A nanobody against a Clostridium Hpt domain, swap by swap

The target is an Hpt domain-containing protein from an unclassified Clostridium: MNENFKTALVEAGVDVEGSIRRFCGNEGLYEKFLMKFLADDNFDKMEPAFRDNDFDTALIAAHTLKGVSANLGINRVYEIASEIVNLIRNEKYEDAKGLYNNFENAYKEIYQIIEHEQR

The starting binder is a nanobody, numbered sequentially along its chain: EVQLVESGGGLVQPGGSLRLSCAASGRTSSIFLLGWFRQAPGKGRELVASIFTSDDSTYYPDSVEGRFTISRDNAKRMVYLQMNSLRAEDTAVYYCAALSADSDGDAFRYWGQGTQVTVSS

Structure prediction before any mutation:
């Protein structure tokens, strides 16, 4: 795993070392899972679901992104996804929609770091 | 909430082949990654193969690359490990493991009970 890539992730709040432990020390497996983040289509479902008030779809997408982020150590995405899930489950739909821009910013920051490493 | 049961272990001669199977049950829809690990006596568990549930792409450590193949049949909730060109150092208990949406610090969360593979003349 490239040191500049690792440093960029850590500076963005990613728990790299904790996640490698979660993968039983397999750093190469962790890096491969990070590259899957670029292909995950759950984020792309979030904005249309909120726009259409389809909170069942939004919940499924947010819950999946929460789980992926937890395993990858992407703490900022994990925290916002967790809050969106809780708000939807408590029927606080407008509050959940209000988090979308923060969620998008956190997601795109990590996406760009990973995408840059692929180049 | 996920249960994994391995089968297919046994005694085989060097150069031989075995196919291990892992049956998954319970709440399997949240699994992101399935893997095979092995543990030789006196050693820690080591990954030998893994497969992502999203697209069936695979990861193998250098020590087994080229000899082992992981695959799955999602409809049957089965994961397989085809082991070819077996060597004495492949002797171990082999475990099926799953990593799911649930997080738990340092490891795959769900494990089978293991199946013994012995490679001996």
């Amino acid at each position: 795993m490239n040191e500049n890539f690792k440093t960029a992730l850590v500076e963005a709040g990613v728990d790299v070392e904790g996640s490698i432990r979660r993968f039983c020390g397999n750093e190469g497996l962790y890096e491969k899972f990070l590259m899957k983040f670029l292909a995950d289509d759950n984020f792309d479902k979030m904005e249309p679901a909120f726009r259409d008030n389809d909170f069942d779809t939004a919940l499924i997408a947010a819950h999946t992104l929460k789980g992926v982020s937890a395993n990858l150590g992407i703490n900022r995405v994990y925290e916002i996804a967790s809050e969106i899930v809780n708000l939807i489950r408590n029927e606080k739909y407008e509050d959940a929609k209000g988090l979308y821009n923060n969620f998008e910013n956190a997601y795109k920051e990590i996406y760009q770091i990973i995408e840059h490493e692929q180049r | 909430e996920v249960q994994l049961v391995e089968s297919g272990g046994g005694l085989v001669q060097p150069g031989g082949s075995l196919r291990l199977s892992c049956a998954a049950s319970g709440r399997t829809s949240s699994i992101f990654l399935l893997g095979w690990f092995r543990q030789a006596p006196g050693k820690g568990r080591e990954l030998v193969a893994s497969i992502f549930t999203s697209d069936d792409s695979t990861y193998y450590p250098d020590s087994v690359e080229g000899r082992f193949t992981i695959s799955r049949d999602n409809a049957k909730r089965m994961v397989y490990l085809q082991m070819n060109s077996l060597r004495a150092e492949d002797t171990a208990v082999y475990y099926c493991a799953a990593l799911s949406a649930d997080s738990d610090g340092d490891a795959f969360r769900y494990w089978g009970q293991g199946t013994q593979v012995t490679v001996s003349s």

The site is mostly helical. It includes the target's hydrophobic F23, L29, F33 and V68, its positively charged R22, K32 and K36, and its polar N71. The binder meets it with all three CDR loops and part of the framework. Every structure and outcome here comes from computation, not experiment. Each mutant is compared with the baseline, the best design so far, which at first is the starting binder.

G to D at position 105, in CDR3, is worth a look, because it sharply impairs predicted binding. The glycine backbone hydrogen-bonds to target R22, whereas aspartate only grazes that residue, and binder F52 also loses contact with target L29. An acid near an arginine sounds attractive, but the loop may need glycine's flexibility more.

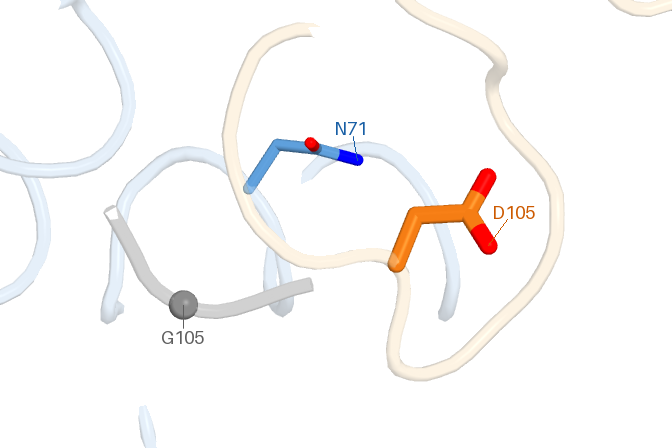
G to D at position 105 near target N71, with the old binder laid onto the new pose (old side chain gray, new one orange, target residues blue). Throughout, dashed lines are the polar contacts of just the one model drawn; the discussion ignores those that don't recur across predictions.

With D to S at position 102 and S to E at position 103 applied, predicted binding is greatly reduced. The model cannot place this mutant reliably. In the baseline, binder D102 has no lasting contact and S103 only brushes target N71, so the contacts do not explain the drop.

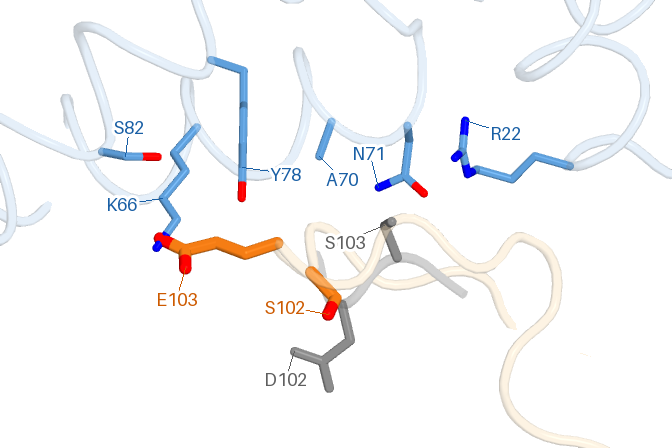
The swaps at positions 102 and 103 laid onto the baseline pose, near target K66, A70 and N71.

Next is Y to N at position 59, in CDR2, and the prediction is weaker binding. Tyrosine lies across target G28, L29 and K32, while asparagine keeps only K32. Binder L47 also leaves target N26, and binder S100 loses its backbone hydrogen bond to target N71. A small amide probably cannot cover the surface that the ring does.

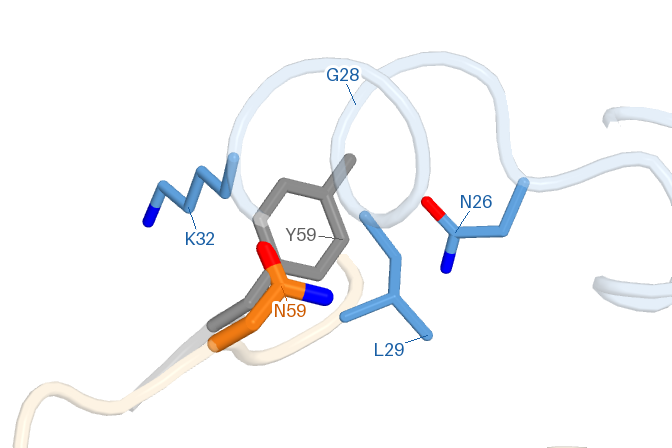
Y to N at position 59, with target N26, G28, L29 and K32.

As for L to R at position 99 with A to Q at position 107, both in CDR3, the binder is predicted to bind far worse, and no dependable pose emerges. Leucine sits against target F23, F33 and N71, and alanine just reaches target R22. Putting a charge among aromatic rings is plausibly costly, though the glutamine could also be responsible.

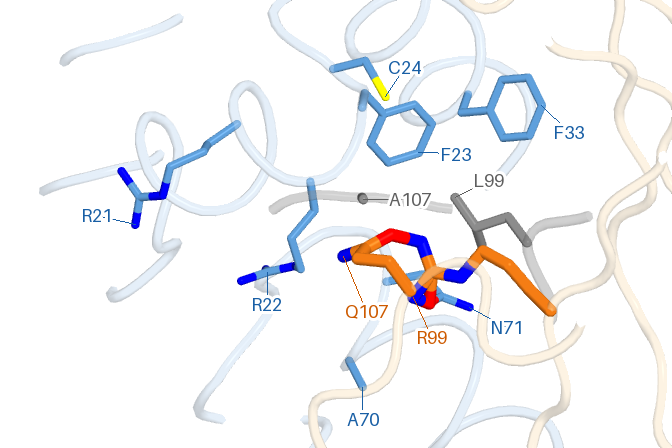
The swaps at positions 99 and 107, with target R22, F23, F33 and N71.

Bearing L to M at position 33, F to L at 52, A to M at 101 and F to Y at 108, the binder is expected to bind much less strongly. Its placement becomes uncertain. Binder L33, F52 and F108 all rest on target L29 in the baseline, while A101 skims target G67. Reshaping so much of the packing around L29 may be the trouble, but no swap is isolated.

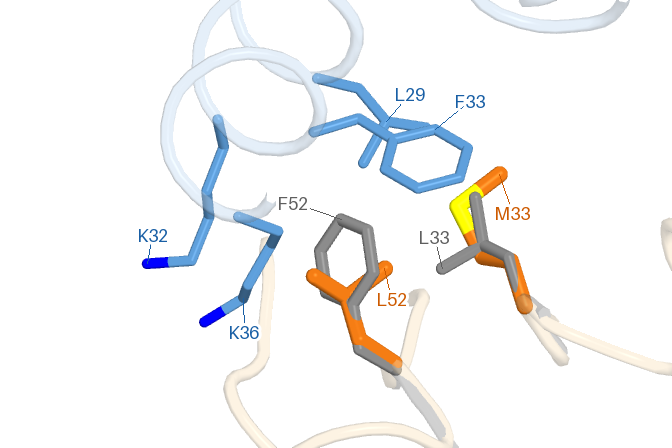
The swaps at positions 33 and 52 laid onto the baseline pose, with target L29, K32, F33 and K36.

D to N at position 55, in CDR2, deserves attention, because it severely impairs modelled binding and leaves no convincing pose. Aspartate forms a salt bridge with target K36. Asparagine is nearly the same shape but neutral, which suggests that the charge itself matters here.

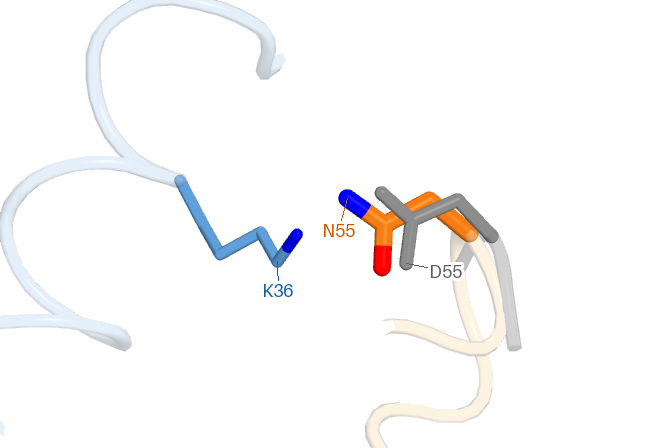
D to N at position 55 laid onto the baseline pose, with target K36.

With F to H at position 52 and Y to F at position 59 applied, predicted binding falls steeply, and again the model settles on no pose. Binder F52 normally covers target L29, K32, F33 and K36, and histidine is smaller and more polar. Position 59 keeps its ring but loses its hydroxyl. Either change could contribute.

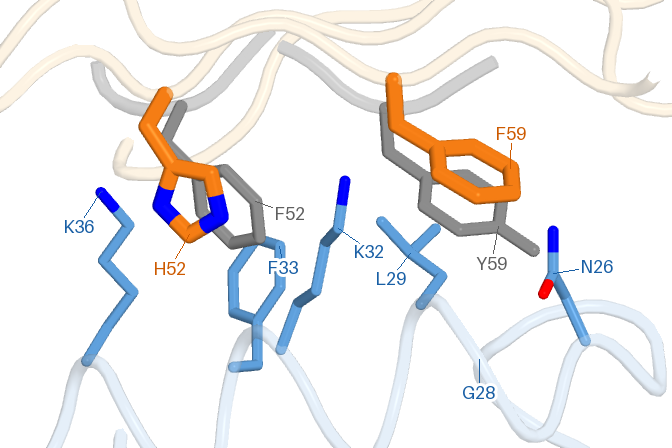
The swaps at positions 52 and 59, with target G28, L29, K32, F33 and K36.

For L to F at position 99, the prediction is reduced binding. The ring still meets target F23 and N71, but not F33. The backbone hydrogen bonds from binder S100 to target N71 and from binder G105 to target R22 disappear too, so the extra bulk may push CDR3 out of place.

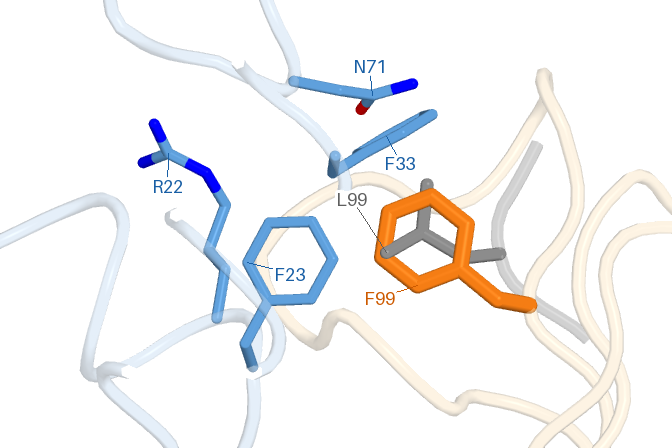
L to F at position 99, with target R22, F23, F33 and N71.

As for F to M at position 32, in CDR1, with S to Q at position 103, the binder is predicted to bind about as well as before. Methionine retains target F33 and V68 while giving up T64, and glutamine, like serine, makes only glancing contact. Position 32 apparently does not require a ring. The baseline is still the starting binder.

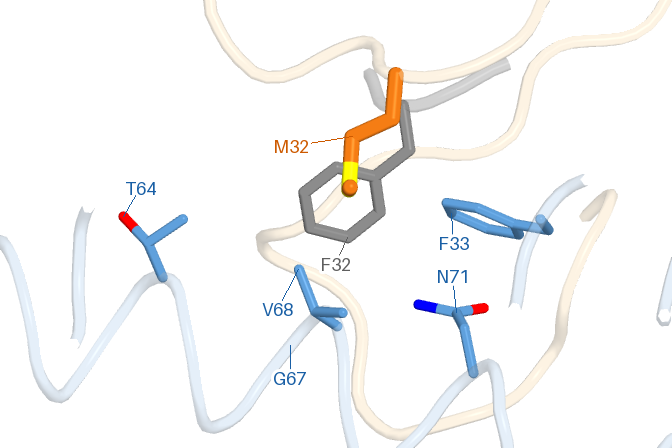
F to M at position 32, with target F33, T64 and V68.

Bearing A to G at position 107, the binder is expected to bind more strongly. Alanine hardly reaches target R22, whereas the glycine backbone hydrogen-bonds to target N71, and binder S100 loses its own bond to that residue. Removing the methyl group probably lets the loop adopt a better-fitting shape. This mutant becomes the baseline.

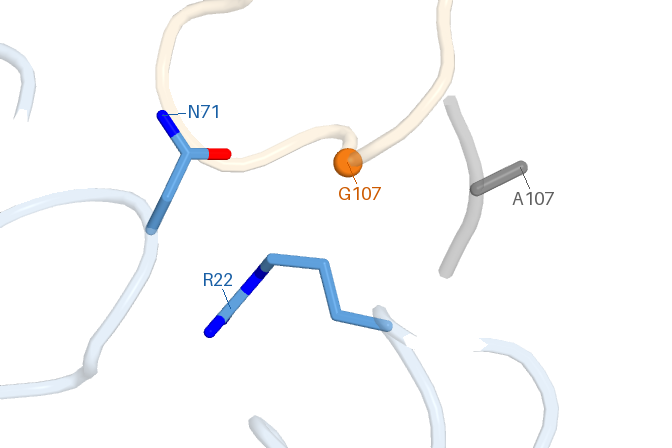
A to G at position 107, with the old binder laid onto the new pose, beside target R22 and N71.

The combination of S to D at position 57, A to M at 101, S to P at 103 and D to R at 106 merits a look, because it improves predicted binding. At 57, a hydrogen bond to target K36 gives way to salt bridges with both K32 and K36. The other positions go from faint contact to real packing: methionine on target F33 and V68, proline on H63 and K66, and arginine on R22 and A70. The gain comes despite that arginine's like charge near target R22, and despite binder F32 trading target T64 and V68 for K36. No single swap can take the credit, and all four enter the baseline.

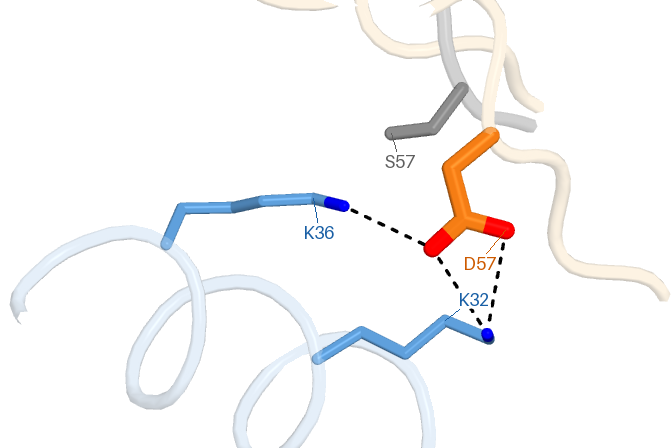
S to D at position 57, with target K32 and K36.

With Y to E at position 59 and P to T at position 103 applied, predicted binding is reduced. Glutamate gains a salt bridge to target K32 and keeps L29, but abandons N26 and G28. Threonine loses proline's hold on target H63 and K66, and binder R106 leaves target R22 and A70. The new charge pair seems not to repay the lost packing, so the baseline stays.

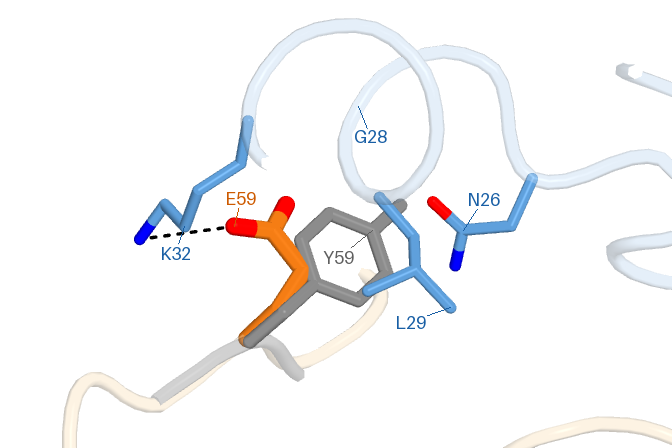
Y to E at position 59, with target N26, G28, L29 and K32.

Now take F to L at position 32, L to I at 99, M to A at 101 and R to Y at 106, for which the prediction is little change in binding. Leucine lies on target F33 and V68, and isoleucine on F23 and N71. Alanine gives up methionine's contacts for target G67. Tyrosine removes the like charge near target R22 and hydrogen-bonds to target Y78. Gains and losses may cancel, and the mutant is not kept.

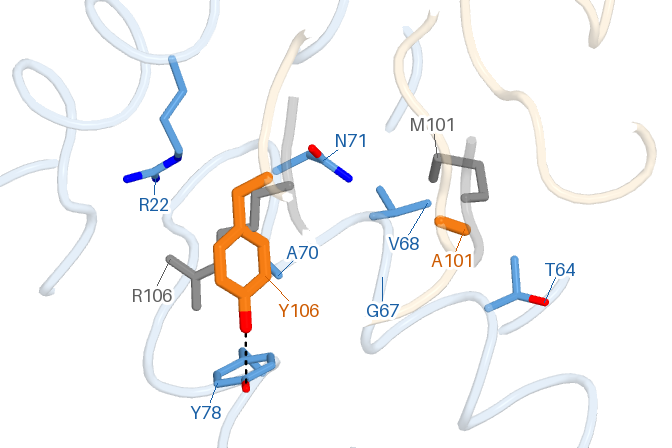
The swaps at positions 101 and 106, with target R22, G67, V68, A70 and Y78.

As for F to W at position 52, L to N at 99, M to W at 101 and P to H at 103, the binder is predicted to end up far worse. Tryptophan at 52 meets the same target residues as phenylalanine. Asparagine hydrogen-bonds to target N71 but leaves F23 and F33, tryptophan at 101 shifts from target F33 and V68 to T64 and G67, and histidine finds no stable partner. CDR3's retreat from the hydrophobic surface is a plausible cause.

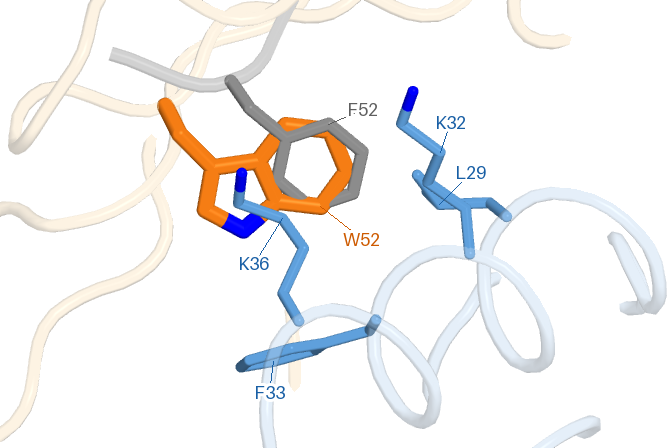
F to W at position 52, with target L29, K32, F33 and K36.

Bearing D to I at position 55, D to F at 57, P to L at 103 and R to I at 106, the binder is expected to bind much less strongly, with no trustworthy pose. Both aspartates that pair with the target's lysines are gone, as are the side chains that meet target H63, K66, R22 and A70. The result fits the earlier cost of neutralizing position 55, although the other swaps may add to it.

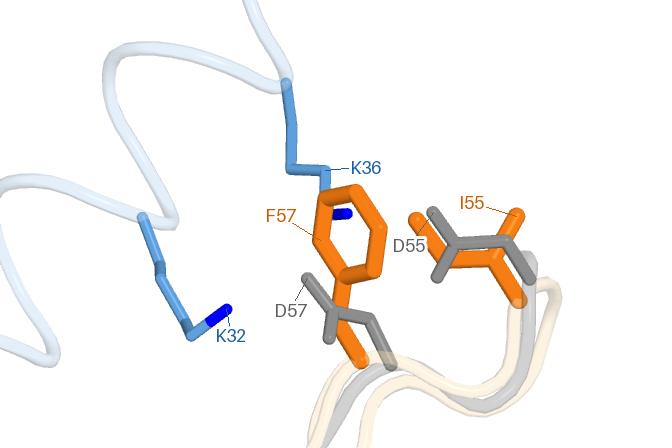
The swaps at positions 55 and 57 laid onto the baseline pose, with target K32 and K36.

F to L at position 32 with L to I at position 99 is worth examining, because it improves predicted binding. Leucine keeps target F33 and exchanges K36 for V68, while isoleucine keeps target F23 and N71 but releases F33. Backbone hydrogen bonds return from binder T58 to target K32 and from binder S100 to target N71, and binder M101 moves from target F33 toward H63. These compact side chains may let the loops seat better, and both join the baseline. The same pair gives no gain when combined with alanine at 101 and tyrosine at 106, so those two swaps together appear to offset it.

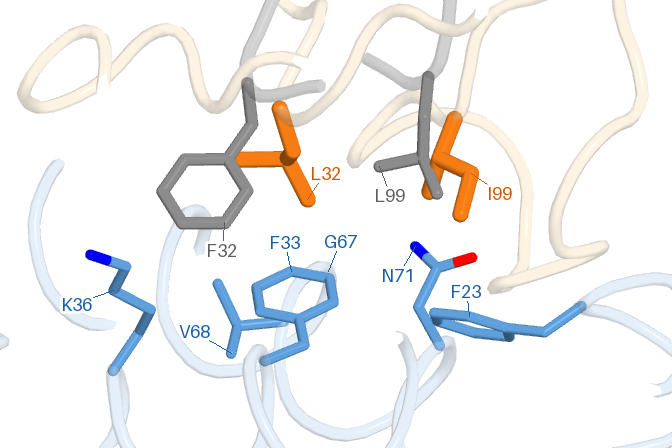
The swaps at positions 32 and 99, with target F23, F33, K36, V68 and N71.

With S to A at position 50 and F to I at position 108 applied, predicted binding is roughly maintained. Both positions loosen their contact with target L29. Isoleucine, however, preserves the packing on target F23 and C24 and the backbone hydrogen bond with R22, and binder I99 picks up target F33, which may compensate. The baseline is unchanged.

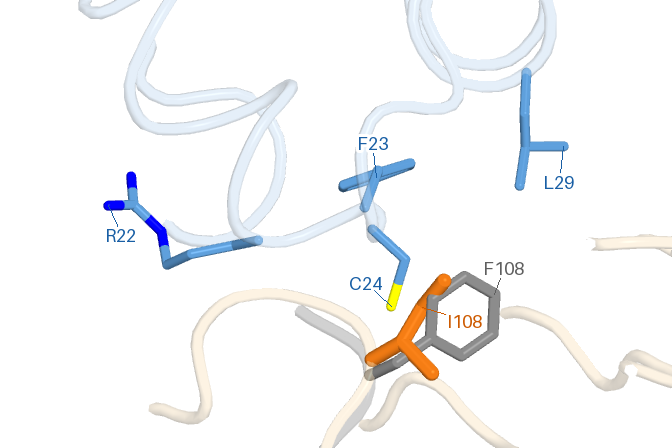
F to I at position 108, with target R22, F23, C24 and L29.

For I to Y at position 99, M to L at 101, G to Y at 105 and F to Y at 108, the prediction is weaker binding. The new residues at 99 and 101 both hydrogen-bond to target N71, but binder S100 stops doing so. Tyrosine at 105 finds no lasting contact, and tyrosine at 108 keeps only target C24, losing F23, L29 and the backbone bond with R22. The added bulk may distort CDR3, and these swaps are dropped.

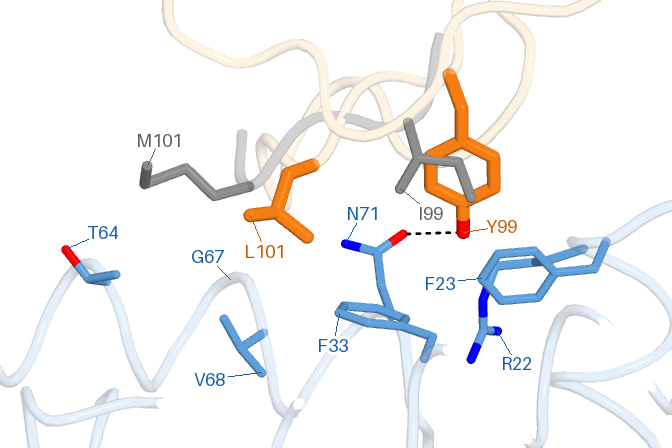
The swaps at positions 99 and 101, with target F23, F33, T64, G67, V68 and N71.

The best design overall carries L32, D57, I99, M101, P103, R106 and G107. It has a confidently modelled interface and is predicted to bind far better than the starting binder: EVQLVESGGGLVQPGGSLRLSCAASGRTSSILLLGWFRQAPGKGRELVASIFTSDDDTYYPDSVEGRFTISRDNAKRMVYLQMNSLRAEDTAVYYCAAISMDPDGRGFRYWGQGTQVTVSS

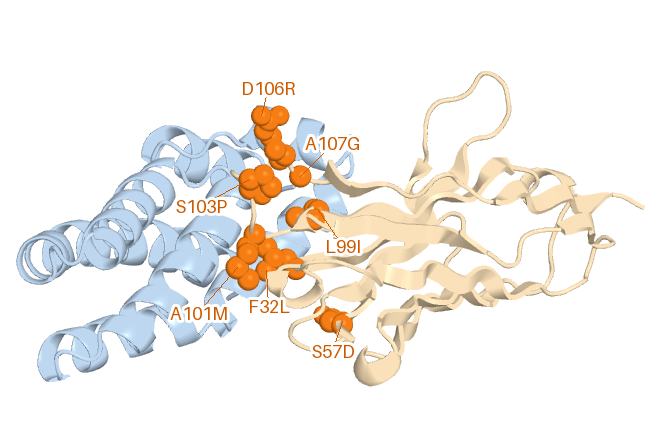
The final complex, with the target pale blue, the binder pale orange and the side chains that differ from the start as orange spheres.

The predictions favor a binder that answers target K32 and K36 with negative charge in CDR2, from D55 above all and probably D57. They favor hydrophobic cover around target L29 and F33, supplied by binder L32, L33, F52 and Y59. Position 59 does best as tyrosine, while F52 is never changed alone, so its importance is less certain.

In CDR3, they favor a medium-sized aliphatic side chain at 99 against target F23 and N71, and a hydrophobic one at 108 against target F23 and C24. Glycine is preferred at 105 and 107, probably because it helps the loop's backbone reach target R22 and N71. Binder M101 and D102 extend the final interface to target H63, though neither is tested alone. The changes to avoid are neutralizing position 55, trading the ring at 59 for a small polar group, placing an aromatic or polar side chain at 99, and giving position 105 a side chain.